# Designing an antibody Fv against a CoA-binding domain-containing protein

The target is a bacterial CoA-binding domain-containing protein.

Target sequence: MAKKEFALSGASADPSKYGNIILKKMSRNGYNVFPVNSVETAIDGITCFANIDSLPEEIKFINFVTAPKRSIRLLGACVRKGIEIAWFQPGAYDCAVIGEYESAGIRTIYGPCIMVAAQTCS

Starting Fv, numbered sequentially along each chain: VH: QVQLVQSGAEVKKPGASVKVSCKASGYTFTKYRINWMRQAPGQGLEWMGWILPRVDATKYADKFQGRVTFTLDTSISTAYMELSRLRSDDTAVYYCARLDGRTQSLDYWGQGTLVTVSS VL: DVVMTQSPLSLPVTLGQPASISCRSSQSLDNLFLGNNLHWYLQKPGQSPQLLIYKVSNRFSGVPDRFSGSGSGTDFTLKISRVEAEDVGVYYCMQAMGYTGTFGQGTKLEIK

All structures and binding effects here are inferred by computation, not observed in experiments.

## 1. VH position 54

VH Arg54 forms a salt bridge with target Glu100. Were the binder to carry VH arginine 54 to lysine, how would it fare against the starting design, our incumbent?

Likely on par, so the incumbent stays. Lys54 still rests against target Glu100, without the salt bridge. Keeping a flexible, positive side chain there may be enough.

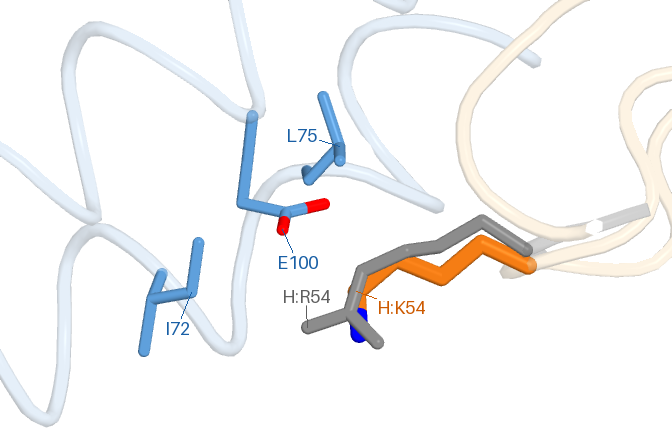
VH arginine 54 (gray) to lysine (orange), with target Ile72, Leu75 and Glu100 in blue. Throughout, dashed lines are the polar contacts of just the one model drawn; a bond that most other predictions lack is treated as absent in the text.

## 2. VH positions 54 and 101

VH Arg54 pairs with target Glu100, while VH Gly101 grazes target Glu102, Ser103 and Gly105. Is binding gained or reduced with VH arginine 54 to tyrosine and glycine 101 to threonine?

Reduced, by prediction, and neither change is kept. The variant cannot be placed reliably on the target. Lost charge or crowding where glycine sat could be responsible.

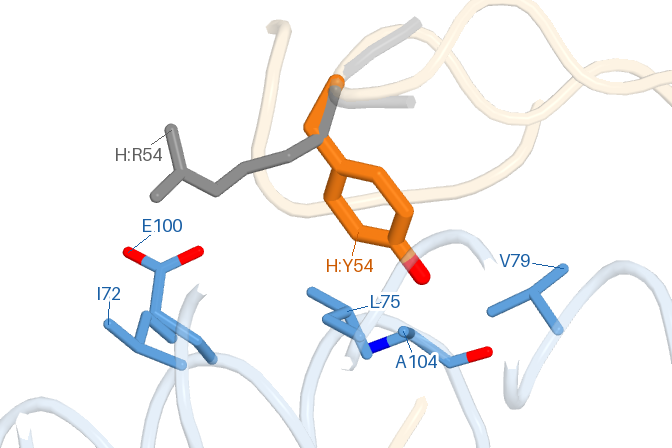
VH arginine 54 to tyrosine, overlaid on the incumbent's pose near target Leu75, Val79 and Glu100.

## 3. VH position 104

VH Gln104, in CDR-H3, hydrogen-bonds to the backbone of target Gly105. Does the glutamine 104 to tyrosine variant gain or lose affinity?

It is predicted to lose affinity and is dropped. Its contacts are uncertain, but a rigid aromatic ring may be too bulky so close to the target's backbone.

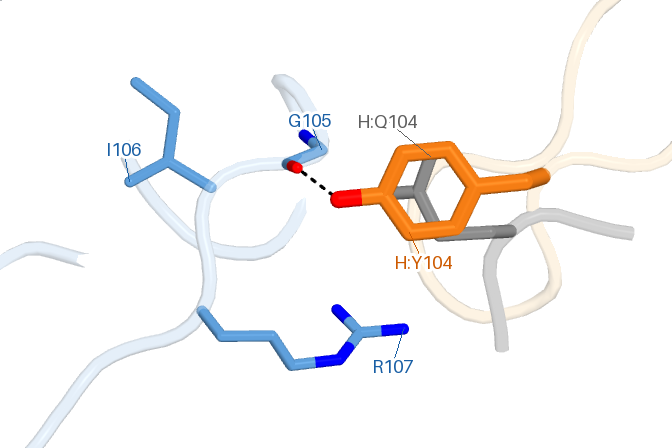
VH glutamine 104 to tyrosine, with target Gly105, Ile106 and Arg107.

## 4. VL position 99

VL Tyr99, in CDR-L3, lies against target Val79, Gly82, Ile83 and Glu84 and hydrogen-bonds to the Ile83 backbone. How would tyrosine 99 to threonine fare?

Likely worse than the incumbent, so tyrosine stays. No dependable complex emerges. Threonine has a hydroxyl too, but is probably too short to cover this loop or reach its backbone.

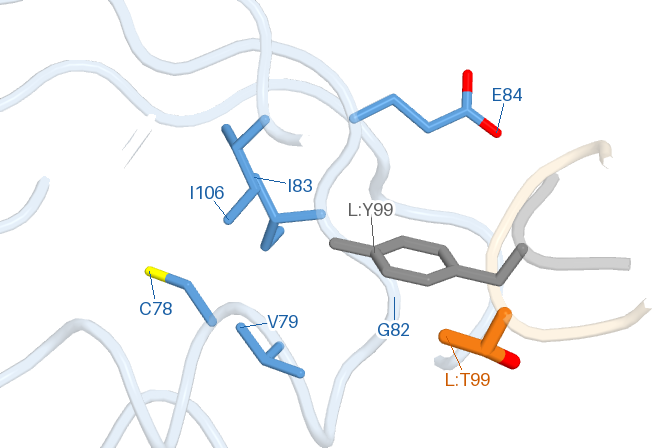
VL tyrosine 99 to threonine, with target Val79, Gly82, Ile83 and Glu84.

## 5. VH position 33

VH Arg33, in CDR-H1, only brushes target Ala104 and Gly105. Is binding gained or reduced with arginine 33 to phenylalanine?

Predicted binding is reduced, and arginine stays. The variant's placement is unclear. Arginine may suit the exposed backbone carbonyls where this target helix ends, to which a phenyl ring offers no hydrogen bond.

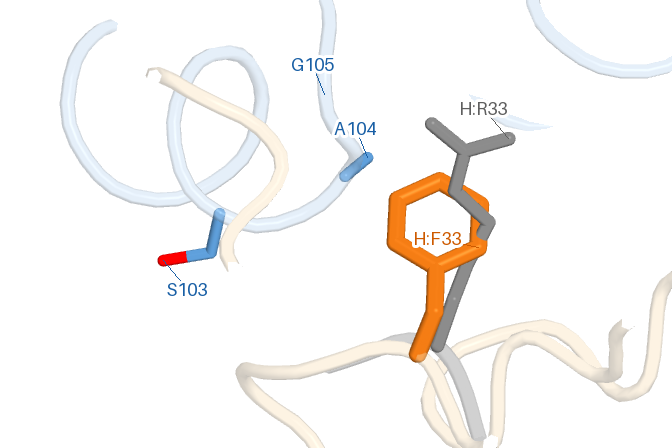
VH arginine 33 to phenylalanine, overlaid on the incumbent's pose near target Ser103, Ala104 and Gly105.

## 6. VH positions 54 and 104

VH Arg54 pairs with target Glu100, and VH Gln104 bonds to the backbone of target Gly105. Does a variant with VH arginine 54 to lysine and glutamine 104 to leucine gain or lose affinity?

Neither; computed affinity is about unchanged, and the incumbent stands. Lys54 makes the salt bridge this time, while Leu104 just grazes target Gly105. Glutamine's hydrogen bond seems dispensable, which points to tyrosine's shape as the problem in variant 3.

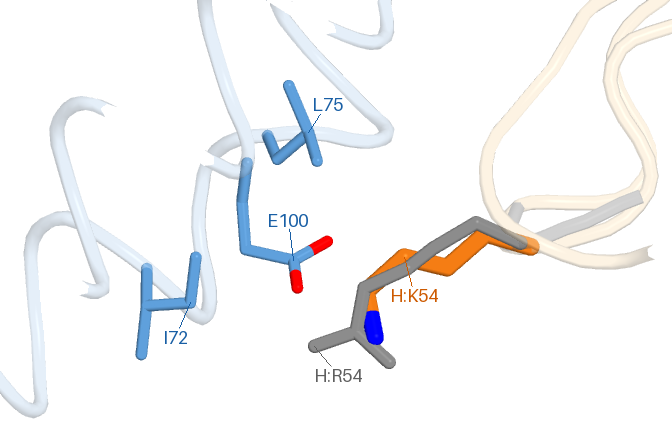
VH arginine 54 to lysine, with target Ile72, Leu75 and Glu100.

## 7. VH position 54

VH Arg54 has its salt bridge to target Glu100. Were the binder to carry arginine 54 to tyrosine alone, how would it fare?

Likely worse than the incumbent, which stays. The bound arrangement is uncertain, but this change evidently hurts without the threonine of variant 2. Since lysine is tolerated, the position probably needs positive charge.

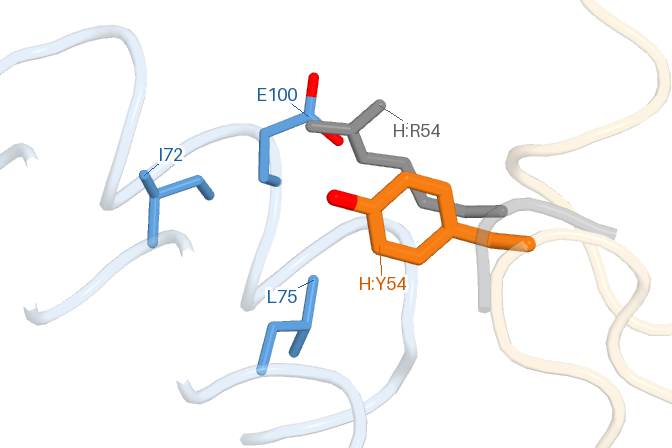
VH arginine 54 to tyrosine, with target Ile72, Leu75 and Glu100.

## 8. VH positions 33 and 102, VL position 99

VH Arg33 skims target Ala104 and Gly105, VH Arg102 skims target Glu102, and VL Tyr99 bonds to the backbone of target Ile83. Is binding gained or reduced with VH arginine 33 to leucine, VH arginine 102 to histidine and VL tyrosine 99 to phenylalanine?

Reduced, as modelled, and all three are discarded. No trustworthy structure results. Two positive charges and a hydrogen-bonding hydroxyl disappear together, so the blame cannot be assigned.

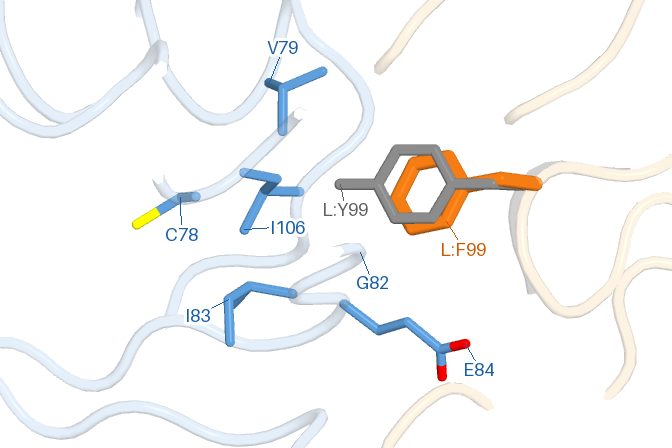
VL tyrosine 99 to phenylalanine, overlaid on the incumbent's pose near target Val79, Ile83 and Glu84.

## 9. VL position 32

VL Leu32, in CDR-L1, has no consistent contact with the target. Does the leucine 32 to glutamate variant gain or lose affinity?

It gains predicted affinity and becomes the incumbent. Glu32 has no regular partner either, so the contacts do not explain the gain.

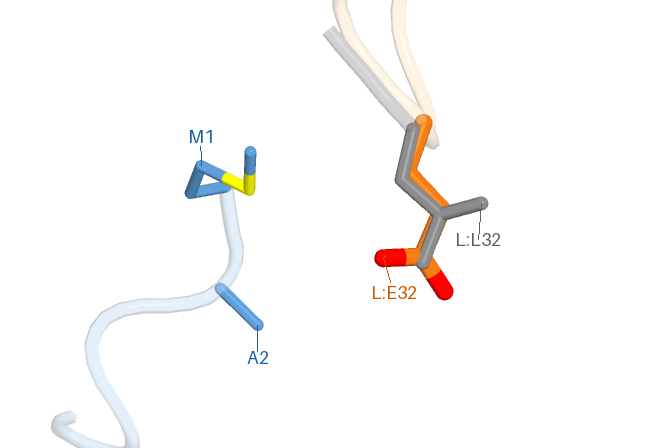
VL leucine 32 to glutamate, with target Met1 and Ala2.

## 10. VH position 102

VH Arg102, in CDR-H3, lightly touches target Glu102 and Ser122. How would arginine 102 to glutamine fare against the new incumbent?

Likely worse, so arginine stays. The variant has no reliable placement. A neutral side chain may forfeit attraction to target Glu102, which can act even without close packing.

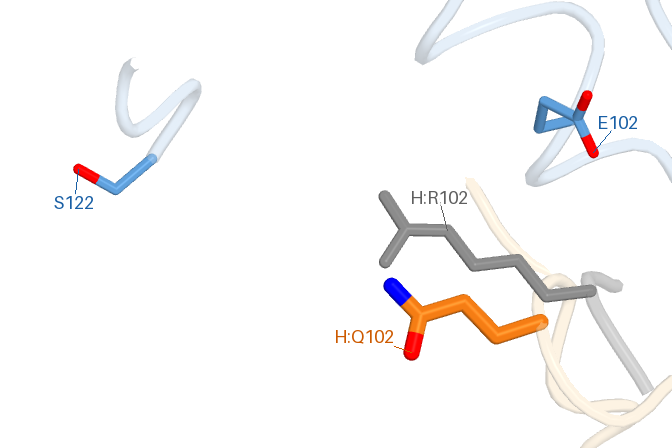
VH arginine 102 to glutamine, with target Glu102 and Ser122.

## 11. VH positions 31 and 52, VL position 34

VH Lys31 forms a salt bridge with target Glu100, VH Leu52 covers target Val79 and Ala104, and VL Leu34 meets target Glu84, Ile85 and Arg107. Is binding gained or reduced with VH lysine 31 to histidine, VH leucine 52 to aspartate and VL leucine 34 to arginine?

Greatly reduced, by prediction, and the variant is dropped. Its contacts are unresolved. Burying aspartate against a hydrophobic patch is a plausible cause, though no change is isolated.

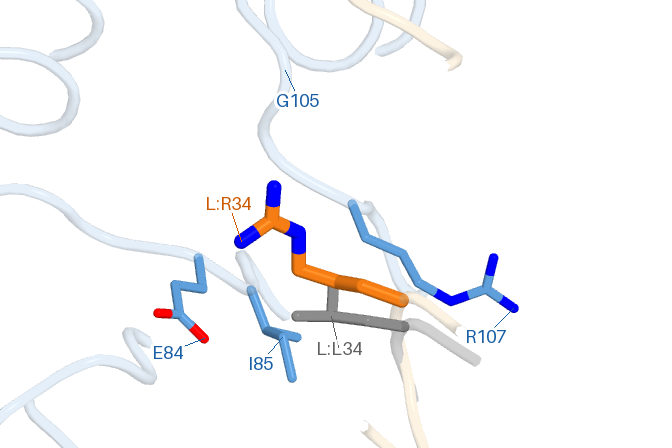
VL leucine 34 to arginine, with target Glu84, Ile85, Gly105 and Arg107.

## 12. VH positions 54 and 104, VL position 34

VH Arg54 pairs with target Glu100, VH Gln104 bonds to target Gly105, and VL Leu34 touches target Glu84, Ile85 and Arg107. Does a variant with VH arginine 54 to lysine, VH glutamine 104 to leucine and VL leucine 34 to arginine gain or lose affinity?

It is expected to gain affinity, and all three changes enter the incumbent. VL Arg34 hydrogen-bonds to the backbones of target Glu84 and Gly105, and VL Phe33 picks up target Met1. VH Leu104 rests on target Gly105, while VH Lys54 only grazes target Leu75 and Glu100.

The VH pair is neutral in variant 6, so arginine's long reach to backbone carbonyls probably supplies the gain. That comparison lacks VL Glu32, however, and the changes may cooperate.

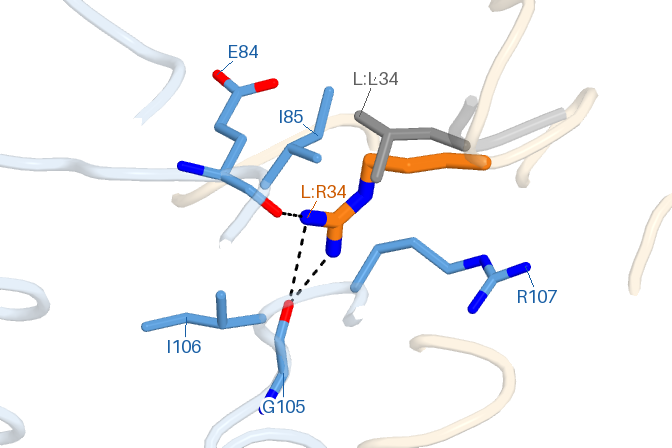
VL leucine 34 to arginine, with target Glu84, Gly105, Ile106 and Arg107.

## 13. VH position 55

VH Val55, in CDR-H2, sits against Leu75, Gly76 and Val79 on a target helix. Were the binder to carry valine 55 to methionine, how would it fare?

Likely worse than the incumbent, so valine stays. Met55 keeps target Leu75 and Gly76 but loses Val79. New contacts from VH Lys54 to target Glu100 and VL Glu32 to target Met1 do not compensate. Compact, branched valine seems to fit this surface better.

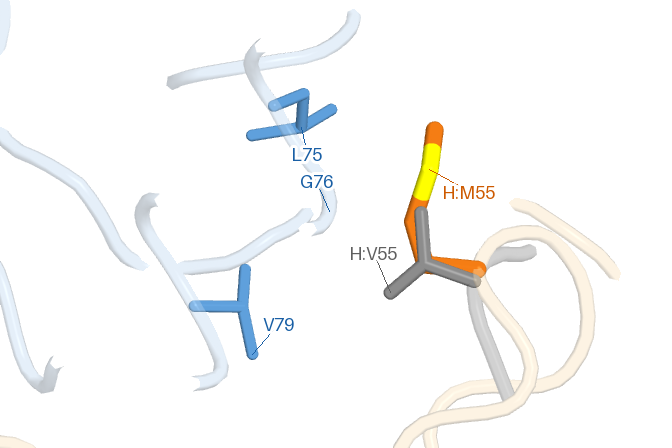
VH valine 55 to methionine, with target Leu75, Gly76 and Val79.

## 14. VH position 100

VH Asp100, in CDR-H3, makes no lasting target contact. Is binding gained or reduced with aspartate 100 to glutamate?

Gained, by prediction, and the change is kept. VH Glu100 has no steady target partner either, but CDR-H1 engages further. The VH Lys31 backbone hydrogen-bonds to target Ser103, VH Tyr32 leans on that serine, and VH Arg33 bonds to the backbone of target Ala104. The longer side chain may act indirectly, by repositioning the neighbouring loop.

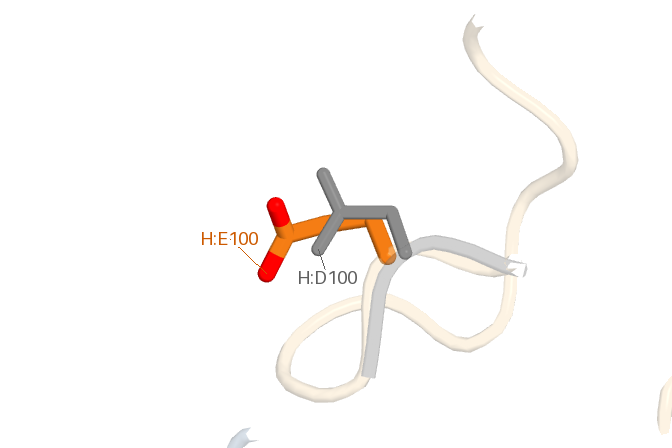
VH aspartate 100 to glutamate, with no target residue near enough to draw.

## 15. VH positions 52 and 102

VH Leu52 covers target Val79 and Ala104, and VH Arg102 now forms a salt bridge with target Glu102. Does a variant with VH leucine 52 to arginine and arginine 102 to lysine gain or lose affinity?

It loses much of its predicted affinity and is discarded. No credible complex emerges. Lysine preserves the charge at 102, so suspicion falls on position 52. Both variants with a charge there fare far worse, although neither tests it alone.

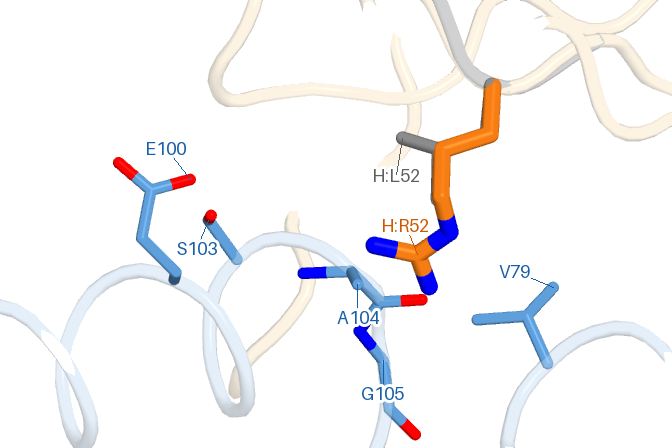
VH leucine 52 to arginine, overlaid on the incumbent's pose near target Val79, Glu100 and Ala104.

## 16. VH position 31, VL position 37

VH Lys31 pairs with target Glu100 and bonds through its backbone to target Ser103; VL Asn37 has no consistent target contact. How would VH lysine 31 to phenylalanine with VL asparagine 37 to leucine fare?

Likely better than the incumbent, which it replaces. VH Phe31 lies against target Glu100 and makes a backbone-to-backbone hydrogen bond with target Ala104, while VL Leu37 finds no regular partner. VH Lys54 takes over the salt bridge, VH Val55 contacts target Val79, and VL Tyr99 bonds to the backbone of target Gly105. VL Arg34 and Tyr99 let go of target Arg107 and Val79, respectively.

The ring may add packing while another residue supplies the charge, but the two changes cannot be credited separately.

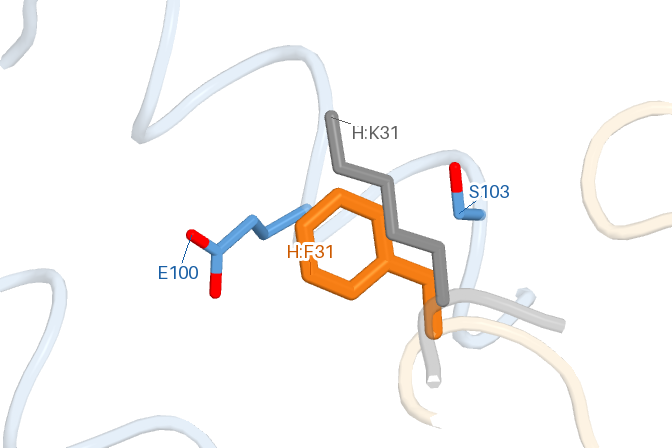
VH lysine 31 to phenylalanine, with target Glu100 and Ser103.

## 17. VH position 50

VH Trp50, in CDR-H2, presses against target Val79. Is binding gained or reduced with tryptophan 50 to phenylalanine?

Computed binding is reduced, so tryptophan stays. Phe50 still touches target Val79, joined by VH Ala57 and VL Tyr99, but VH Val55 loses that contact. VH Arg102 loses its salt bridge, and VL Arg34 trades packing against target Glu84 for Arg107. The smaller ring may let the whole interface shift.

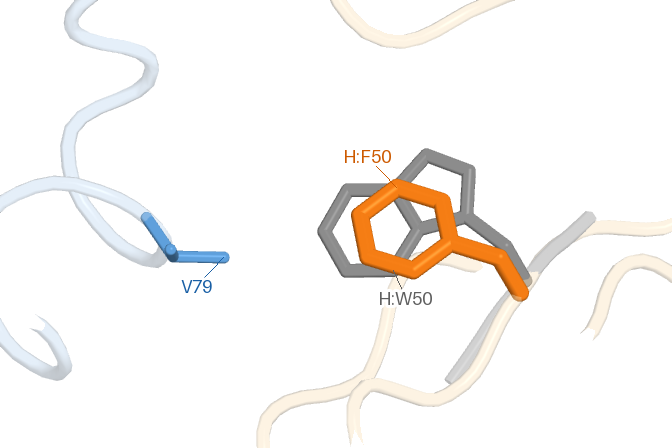
VH tryptophan 50 to phenylalanine, with target Val79.

## What this target wants from a binder

Variant 16 is the best design, predicted to bind far better than the start. It carries VH Phe31, Lys54, Glu100 and Leu104, with VL Glu32, Arg34 and Leu37.

Final sequence: VH: QVQLVQSGAEVKKPGASVKVSCKASGYTFTFYRINWMRQAPGQGLEWMGWILPKVDATKYADKFQGRVTFTLDTSISTAYMELSRLRSDDTAVYYCARLEGRTLSLDYWGQGTLVTVSS VL: DVVMTQSPLSLPVTLGQPASISCRSSQSLDNEFRGNLLHWYLQKPGQSPQLLIYKVSNRFSGVPDRFSGSGSGTDFTLKISRVEAEDVGVYYCMQAMGYTGTFGQGTKLEIK

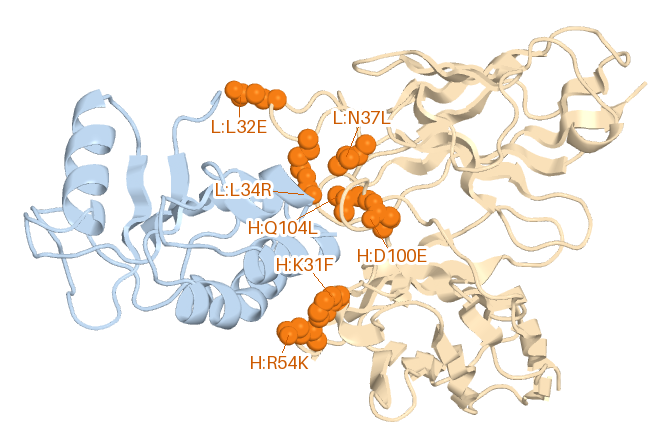
The final complex, with the target pale blue, the binder pale orange and side chains that differ from the start as orange spheres.

The predictions favor a hydrophobic cluster around target Val79: large Trp50, nonpolar Leu52 and compact Val55 in VH. Beside it, they favor positive side chains at VH 54 and 102, facing target Glu100 and Glu102.

They also favor long hydrogen-bond donors that reach the target's backbone: VH Arg33 to Ala104, VL Arg34 to Gly105, and VL Tyr99 to Ile83 and Gly105. VL Phe33, never varied, covers a second hydrophobic patch at target Phe61, Ile85 and Ile109. Glutamates at VL 32 and VH 100 help despite having no steady target contact when introduced, although VL Glu32 reaches the backbone of target Met1 and Ala2 in the final model.

The predictions argue against removing the positive charge at VH 33, 54 or 102, shrinking VH Trp50 or VL Tyr99, and placing methionine at VH 55 or tyrosine at VH 104. Judging only from combined changes, a charge at VH 52 is also best avoided.